Engineer: The target is a Planctomycetota methylated-DNA--[protein]-cysteine S-methyltransferase: MCESEAAAARGDGKAVGKGAISARVPLVVQTPGGSVTLLTRDAQQALLLRVRIEAWLAGSADDFGDVPLAEGTAFQKACWRACCSIPRGETRSYSWLAAAAGSPRAARAAGQAMRRNPMPIVVPCHRVVGSGDWIGGYAGDARQSGPTLGIKRALLQLEARSSEVNSRAS

The starting minibinder is: MTSAEFYLSLSPRRRRNLLLFPAIAEALARRAPGQGPAFREDLGELVARQIDELRPYGSRAAIEAFFRENAPGAFELYEAYRRRRQ

Predicted complex (target, then binder):
């Protein structure tokens, strides 16, 4: 995997035509000697996920269930997996997350797993809240264990509005 | 190490996440409700956390160069965040 991608990354630095080569999408990377165009499946997957993220922000109900988890410890991955099971528009506590991840006493560590989430939205860490993560009116000087309070509030508000629209449309 | 060497040293799954994460931050800056200076600072902190998580895999300079070259909107959020923490 890494060797073939490295070889692709050392290509001639030009974009590759779409229809003639299966699904490769270039990513331009700058070096001291100039730009290098990367023709990797990872770059294509990231661009396709970007389109899905934009659609999700615009109201789509995408749950990203096909996206593989990031690399991490077994506990981090268990937390991210449990987090992915929280339905849109709902929230869970860090204690719930720790228990769902198999370590019911590890709520602080579960919070650290949320803080280290490399794919917000795809892994919906904003749905995991603590007592210091009030939404709307109760200001805390909380050192957040997950996404910052402002981002968390924005995403939860977005989901509430999208859920209401989807409910009325059905 | 160069930004390219940094990128190529990562596993395929870390490469995907590295490309996706700054796009998420940039999309939030454009589309999330409640935008303003405090929200943009929160996004800058989010990018800074990502860069910190990547430090075992490359120099800070190489990681920053990668963001500057491939995600300039996210890099601007990060720079603004860093300036306030100096």
């Amino acid at each position: 995997m890494c060797e073939s991608e490295a070889a692709a990354a050392r290509g001639d630095g030009k974009a590759v035509g779409k229809g003639a080569i299966s699904a490769r999408v270039p990513l331009v990377v700058q070096t001291p000697g100039g730009s290098v165009t990367l023709l990797t499946r990872d770059a294509q997957q990231a661009l396709l996920l970007r389109v899905r993220i934009e659609a999700w922000l615009a109201g789509s109900a995408d749950d990203f269930g096909d996206v593989p988890l990031a690399e991490g410890t077994a506990f981090q991955k268990a937390c991210w997996r449990a987090c992915c099971s929280i339905p849109r528009g709902e929230t869970r506590s860090y204690s719930w997350l720790a228990a769902a991840a198999g370590s019911p006493r590890a709520a602080r560590a579960a919070g650290q797993a949320m803080r280290r989430n490399p794919m917000p939205i795809v892994v919906p860490c904003h749905r995991v809240v603590g007592s210091g993560d009030w939404i709307g009116g109760y200001a805390g000087d909380a050192r957040q264990s997950g996404p910052t309070l402002g981002i968390k509030r924005a995403l939860l508000q977005l989901e509430a509005r999208s859920s209401e629209v989807n409910s009325r449309a059905s | 190490m160069t930004s390219a060497e940094f990128y190529l040293s990562l596993s395929p799954r870390r490469r995907r996440n590295l490309l996706l994460f700054p796009a998420i931050a940039e999309a939030l800056a454009r589309r999330a409700p409640g935008q303003g200076p405090a929200f943009r600072e929160d996004l800058g902190e989010l990018v800074a956390r990502q860069i910190d998580e990547l430090r075992p895999y490359g120099s800070r300079a190489a990681i920053e160069a990668f963001f500057r070259e491939n995600a300039p909107g996210a890099f601007e959020l990060y720079e603004a965040y860093r300036r306030r923490r100096q």

How does it sit?

Analyst: Every structure and binding effect here is predicted, not measured. Residues are the binder's unless I assign them to the target. On helix 2, L20, F21, I24 and L28 cover a hydrophobic patch around target L49, I53, L57 and P118 to I121, while R30 and R31 form salt bridges with target E54. Helix 3 leans on target I151, and helices 1 and 4 meet the target's L27 to Q30 stretch.

Engineer: What does D42→E do in helix 3?

Analyst: Predicted binding is reduced. The longer acid leaves target I151 to touch P147 and hydrogen-bond to the G150 backbone. Binder E53 also loses its salt bridge with target R116, so the trade seems a poor one.

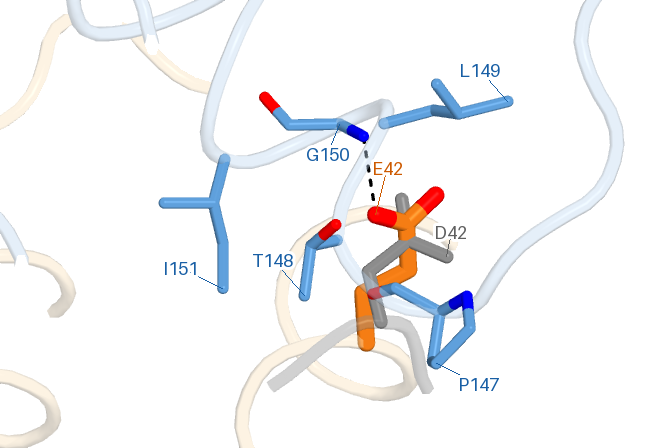
D42→E near target P147, G150 and I151, with the old side chain gray, the new one orange and target residues blue. Only one of the repeated predictions is pictured each time, with dashes for its possible hydrogen bonds; the text counts only contacts that most of the models share.

Engineer: And R30→V in helix 2?

Analyst: It comes out behind in the prediction. Arginine pairs with target E54, whereas short, uncharged valine makes no lasting contact. That bridge apparently outweighs any repulsion from nearby target R50.

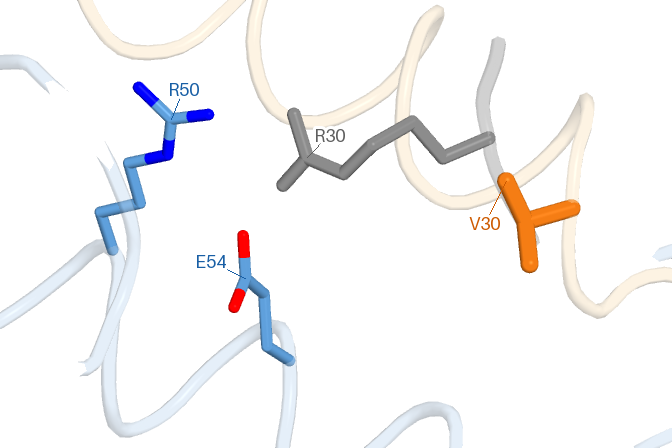
R30→V with target R50 and E54.

Engineer: How about R13→Q, E45→R and L46→V together?

Analyst: Predicted binding is essentially unchanged. Q13 trades a backbone hydrogen bond to target L69 for one to E71. R45 and V46 meet target P147, but V46 gives up leucine's contact with I151. The binder shifts, and gains and losses may cancel.

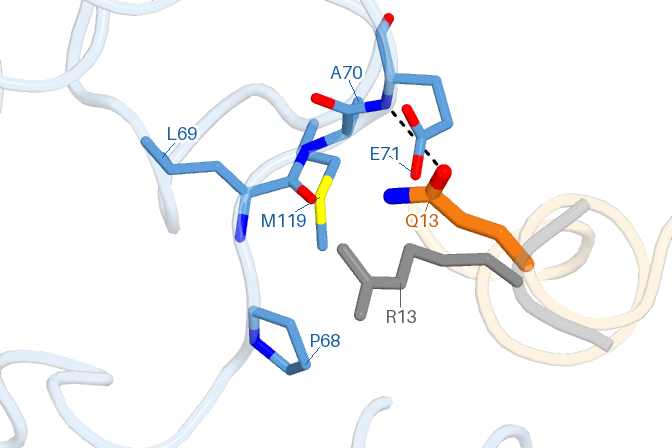
R13→Q beside target L69, A70 and E71.

Engineer: What about R31→Q in helix 2?

Analyst: The prediction puts it behind. Glutamine still touches target L57 but cannot form the salt bridge with E54. The binder moves, losing contacts near its N-terminus, and nothing gained seems to compensate.

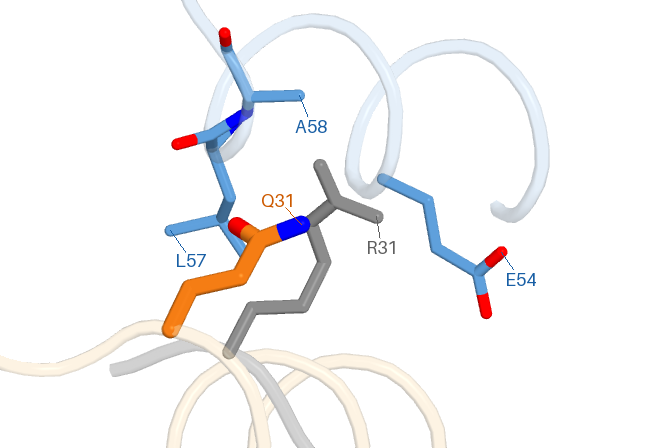
R31→Q with target E54 and L57.

Engineer: Suppose we combine A4→P, P12→R and A32→R?

Analyst: Predicted binding is greatly reduced. P4 keeps alanine's contact with target V29, but T2, S3 and Y7 lose contacts around it. R12 only grazes target D42, and R32 hydrogen-bonds to target Q157 while nearing positively charged R161. Proline may distort helix 1, though no mutation is isolated.

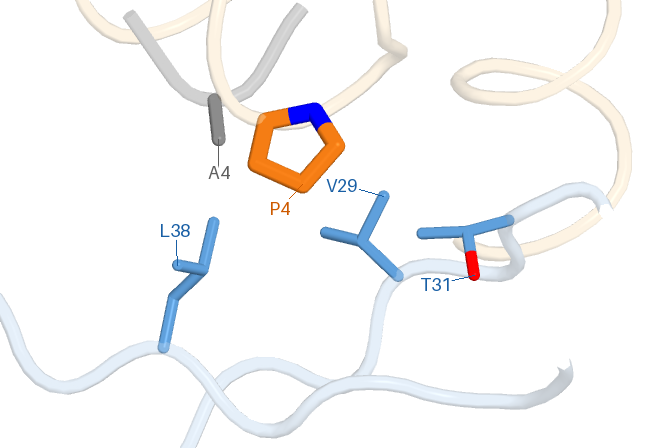
A4→P near target V29, T31 and L38.

Engineer: And A27→I, R30→E and R31→T, all in helix 2?

Analyst: This mutant falls behind in the prediction. I27 moves from target I53 to E54 and L57, while E30 and T31 hold nothing steadily. Losing both salt bridges to target E54 is the likely cost.

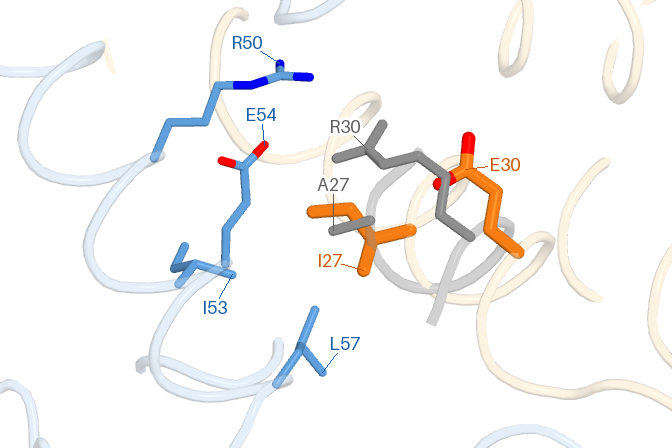
A27→I and R30→E facing target R50, I53, E54 and L57.

Engineer: What happens with Y7→F, N17→W and E45→R?

Analyst: Predicted binding is reduced. F7 keeps tyrosine's contacts, W17 rests against target A70 and M119, and R45 pairs with target D141. However, I24 loses target M119, R31 loses L57 and E53 loses R116. The new contacts may displace more useful ones.

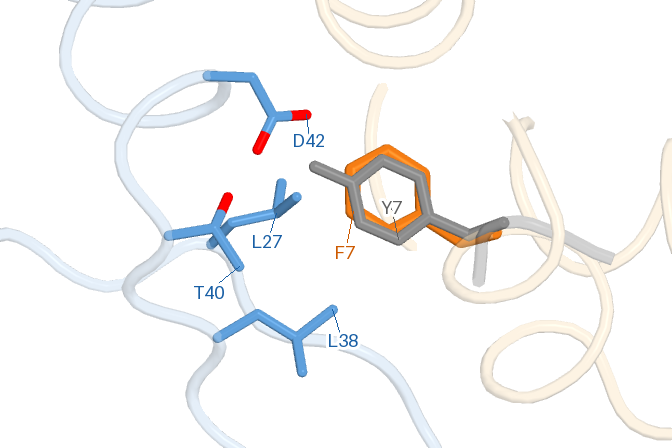
Y7→F beside target L27 and L38.

Engineer: How do R15→N, A27→L and Q50→V fare?

Analyst: They come out far behind, with no reliable binding arrangement predicted. In the starting design, R15 meets target E5 and D42, A27 sits against I53, and Q50 brushes P118. The mutation responsible cannot be identified.

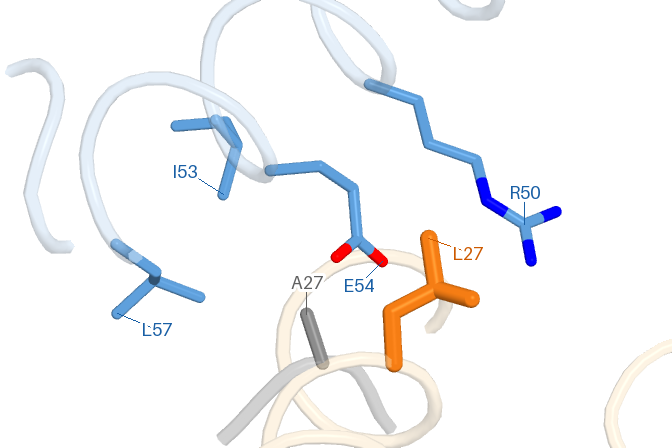
A27→L overlaid on the earlier pose, near target R50, I53, E54 and L57.

Engineer: What about R13→E, L20→M and D42→F?

Analyst: Predicted binding is improved, and this becomes the current lead. Flexible M20 keeps leucine's contacts with target L49 and M119 and adds Q45. As the binder shifts, F21 gains target A70 and M119. Fuller hydrophobic packing may explain the gain, since E13 sits near like-charged target E71 and F42 has no stable partner, but the three effects cannot be separated.

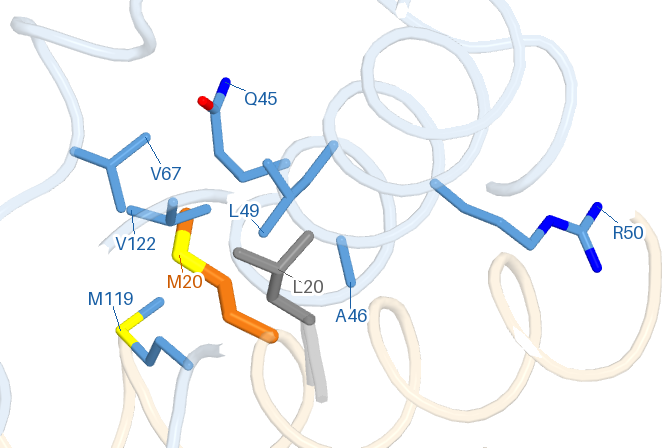
L20→M among target Q45, A46, L49 and M119.

Engineer: On that lead, what do L19→R, P33→W and A38→N do?

Analyst: Predicted binding drops sharply, and the model cannot place the binder with confidence. In the lead, L19 lies against target D42 and A43, P33 skims L57 and A154, and A38 meets P147. All the replacements are larger, so crowding is plausible.

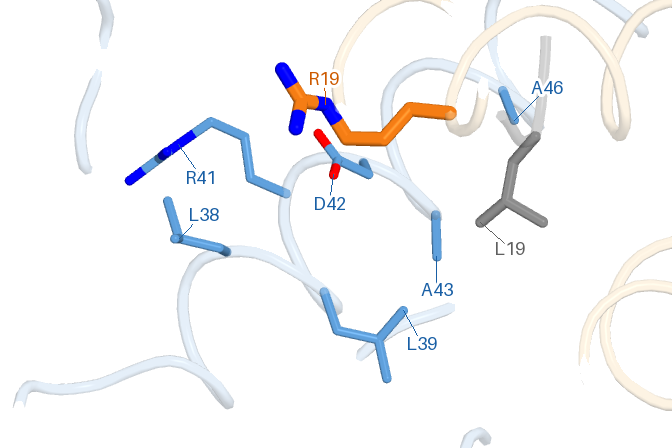
L19→R overlaid on the earlier pose, near target D42, A43 and A46.

Engineer: And R15→F alone, in helix 2?

Analyst: It comes out far behind in the prediction, without a dependable pose. R15 makes only glancing contact with target D42, which does not explain so large an effect. A flexible, charged side chain may suit this acidic neighbor better than a ring.

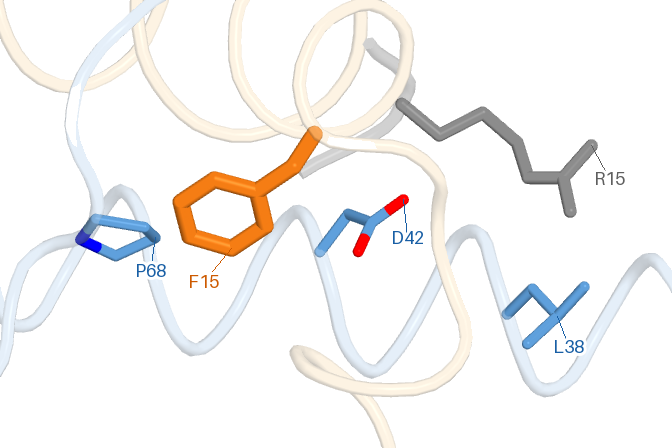
R15→F overlaid on the earlier pose, near target L38, D42 and P68.

Engineer: What does R31→Y do?

Analyst: It comes out ahead in the prediction and is carried forward. In the preceding lead, R31 touches target E54 and L57 but no longer forms a salt bridge, so there may be little to lose. Tyrosine offers L57 a broader nonpolar face than glutamine or threonine can. The binder also shifts, bringing T2 against target T31 and P32.

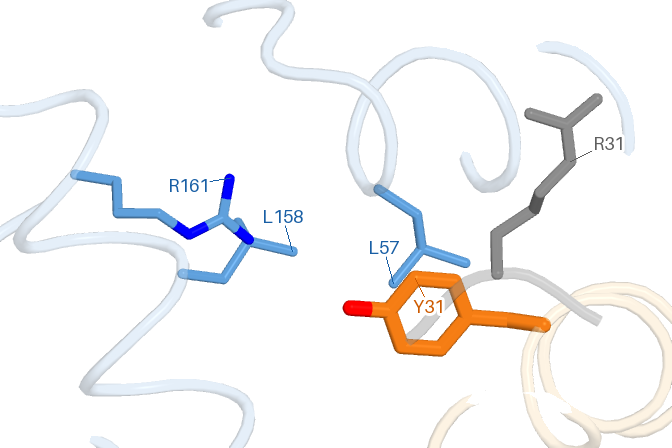
R31→Y near target L57, L158 and R161, with the old binder overlaid on the new pose.

Engineer: How about P33→R, F42→E and Q50→R?

Analyst: Predicted binding is greatly reduced, and no trustworthy complex emerges. In the current lead, P33 has no lasting contact, F42 now lies against target I151, and Q50 hydrogen-bonds to the target's P118 backbone. Any of the new charges could be at fault.

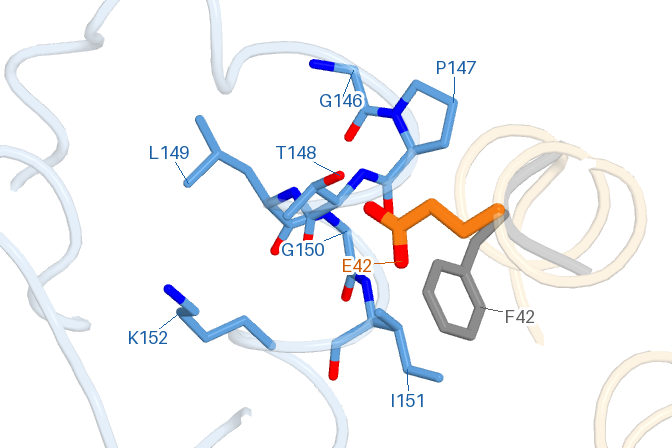
F42→E overlaid on the earlier pose, near target P147, G150 and I151.

Engineer: And F42→E and Q50→R with G73→E?

Analyst: Again far behind, with the predicted placement uncertain. G73, in helix 5, has no steady hold on the target, so suspicion falls on the shared helix 3 mutations.

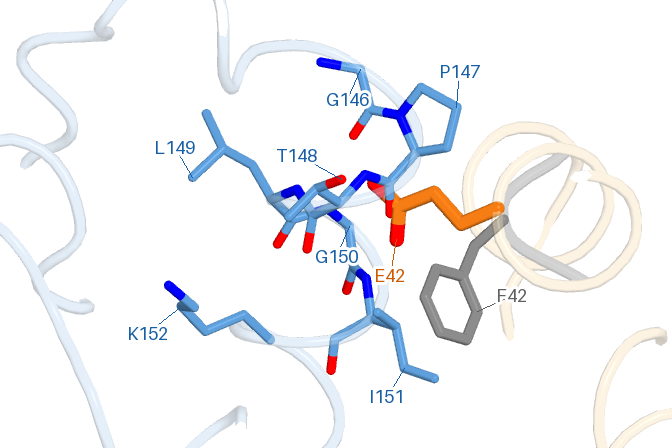
F42→E overlaid on the earlier pose, beside target G146 to K152.

Engineer: What does F42→E do by itself?

Analyst: Predicted binding is about the same, so the lead stands. Glutamate keeps contact with target I151 and hydrogen-bonds to the G150 and I151 backbone, while the binder shifts and L19 and F21 lose contacts. Since glutamate trails aspartate in the starting design, its value seems to depend on the surrounding pose.

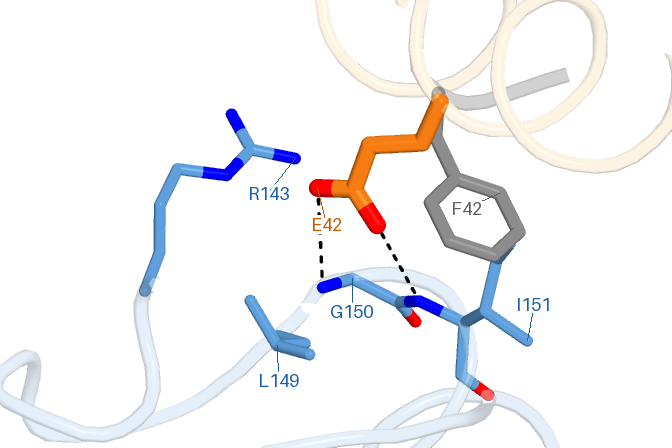
F42→E near target G150 and I151, with the old binder overlaid on the new pose.

Engineer: And Q50→R by itself?

Analyst: The prediction places it far behind. Glutamine's hydrogen bond to the target's P118 backbone disappears, and arginine hardly reaches that residue. The binder shifts, with F21 losing target A70 and M119. This mutation could account for both triple mutants containing it, and valine in the earlier combination cannot make that bond either.

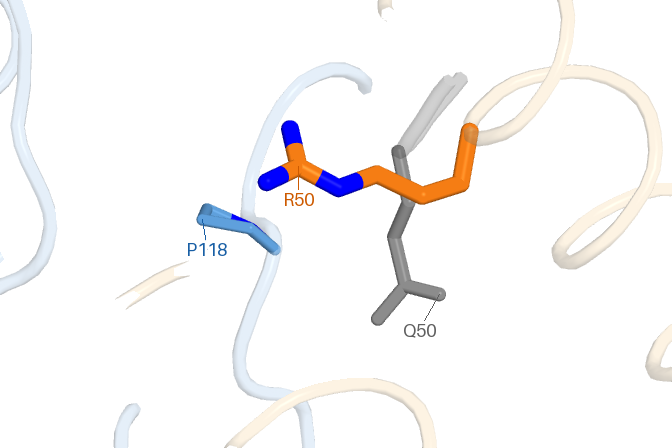
Q50→R beside target P118.

Engineer: What about R15→L?

Analyst: Predicted binding is reduced, though less than with phenylalanine. Leucine swaps a faint contact with target D42 for one with L38, and the shifted binder loses T2's contacts and L19's with target A43. Arginine may help orient the binder.

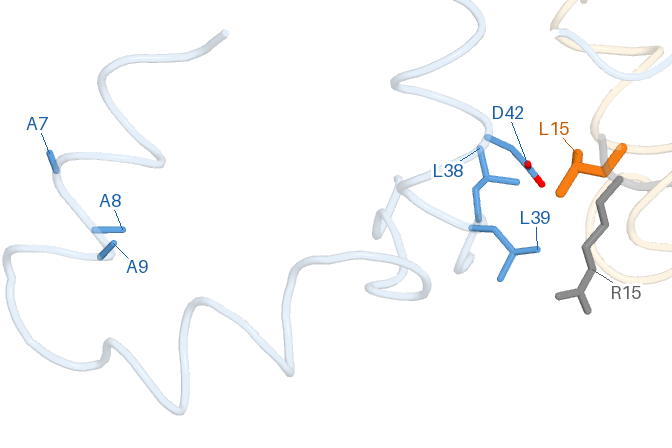
R15→L near target L38 and D42.

Engineer: Which design is best overall?

Analyst: The one carrying R13→E, L20→M, R31→Y and D42→F, which comes out far ahead of the start with a confidently predicted interface: MTSAEFYLSLSPERRRNLLMFPAIAEALARYAPGQGPAFREFLGELVARQIDELRPYGSRAAIEAFFRENAPGAFELYEAYRRRRQ

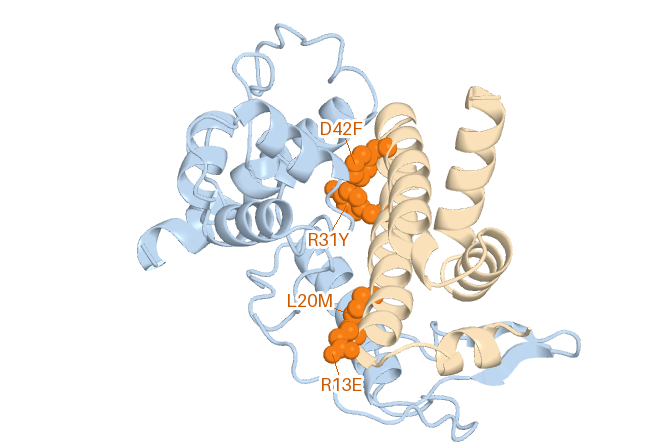
The final complex, with the target pale blue, the binder pale orange and changed side chains as orange spheres.

Engineer: So what does this target want from a binder?

Analyst: The predictions favor a hydrophobic helix 2 face, with M20, F21, I24 and L28 covering the patch formed by target L49, I53, L57 and P118 to I121. That preference rests mainly on contacts, as M20 is never tested alone and the others never vary. Single mutants support tyrosine at 31 against target L57, arginine at 30 for target E54, glutamine at 50 for the target's P118 backbone, and arginine at 15. Position 42, beside target I151, accepts phenylalanine or glutamate in the final design.

They disfavor arginine at 50, hydrophobic replacements at 15, and giving up a salt bridge to target E54 for a smaller side chain. Proline at 4 and larger residues at 19 or 27 also warrant caution, though that evidence comes only from combined mutations.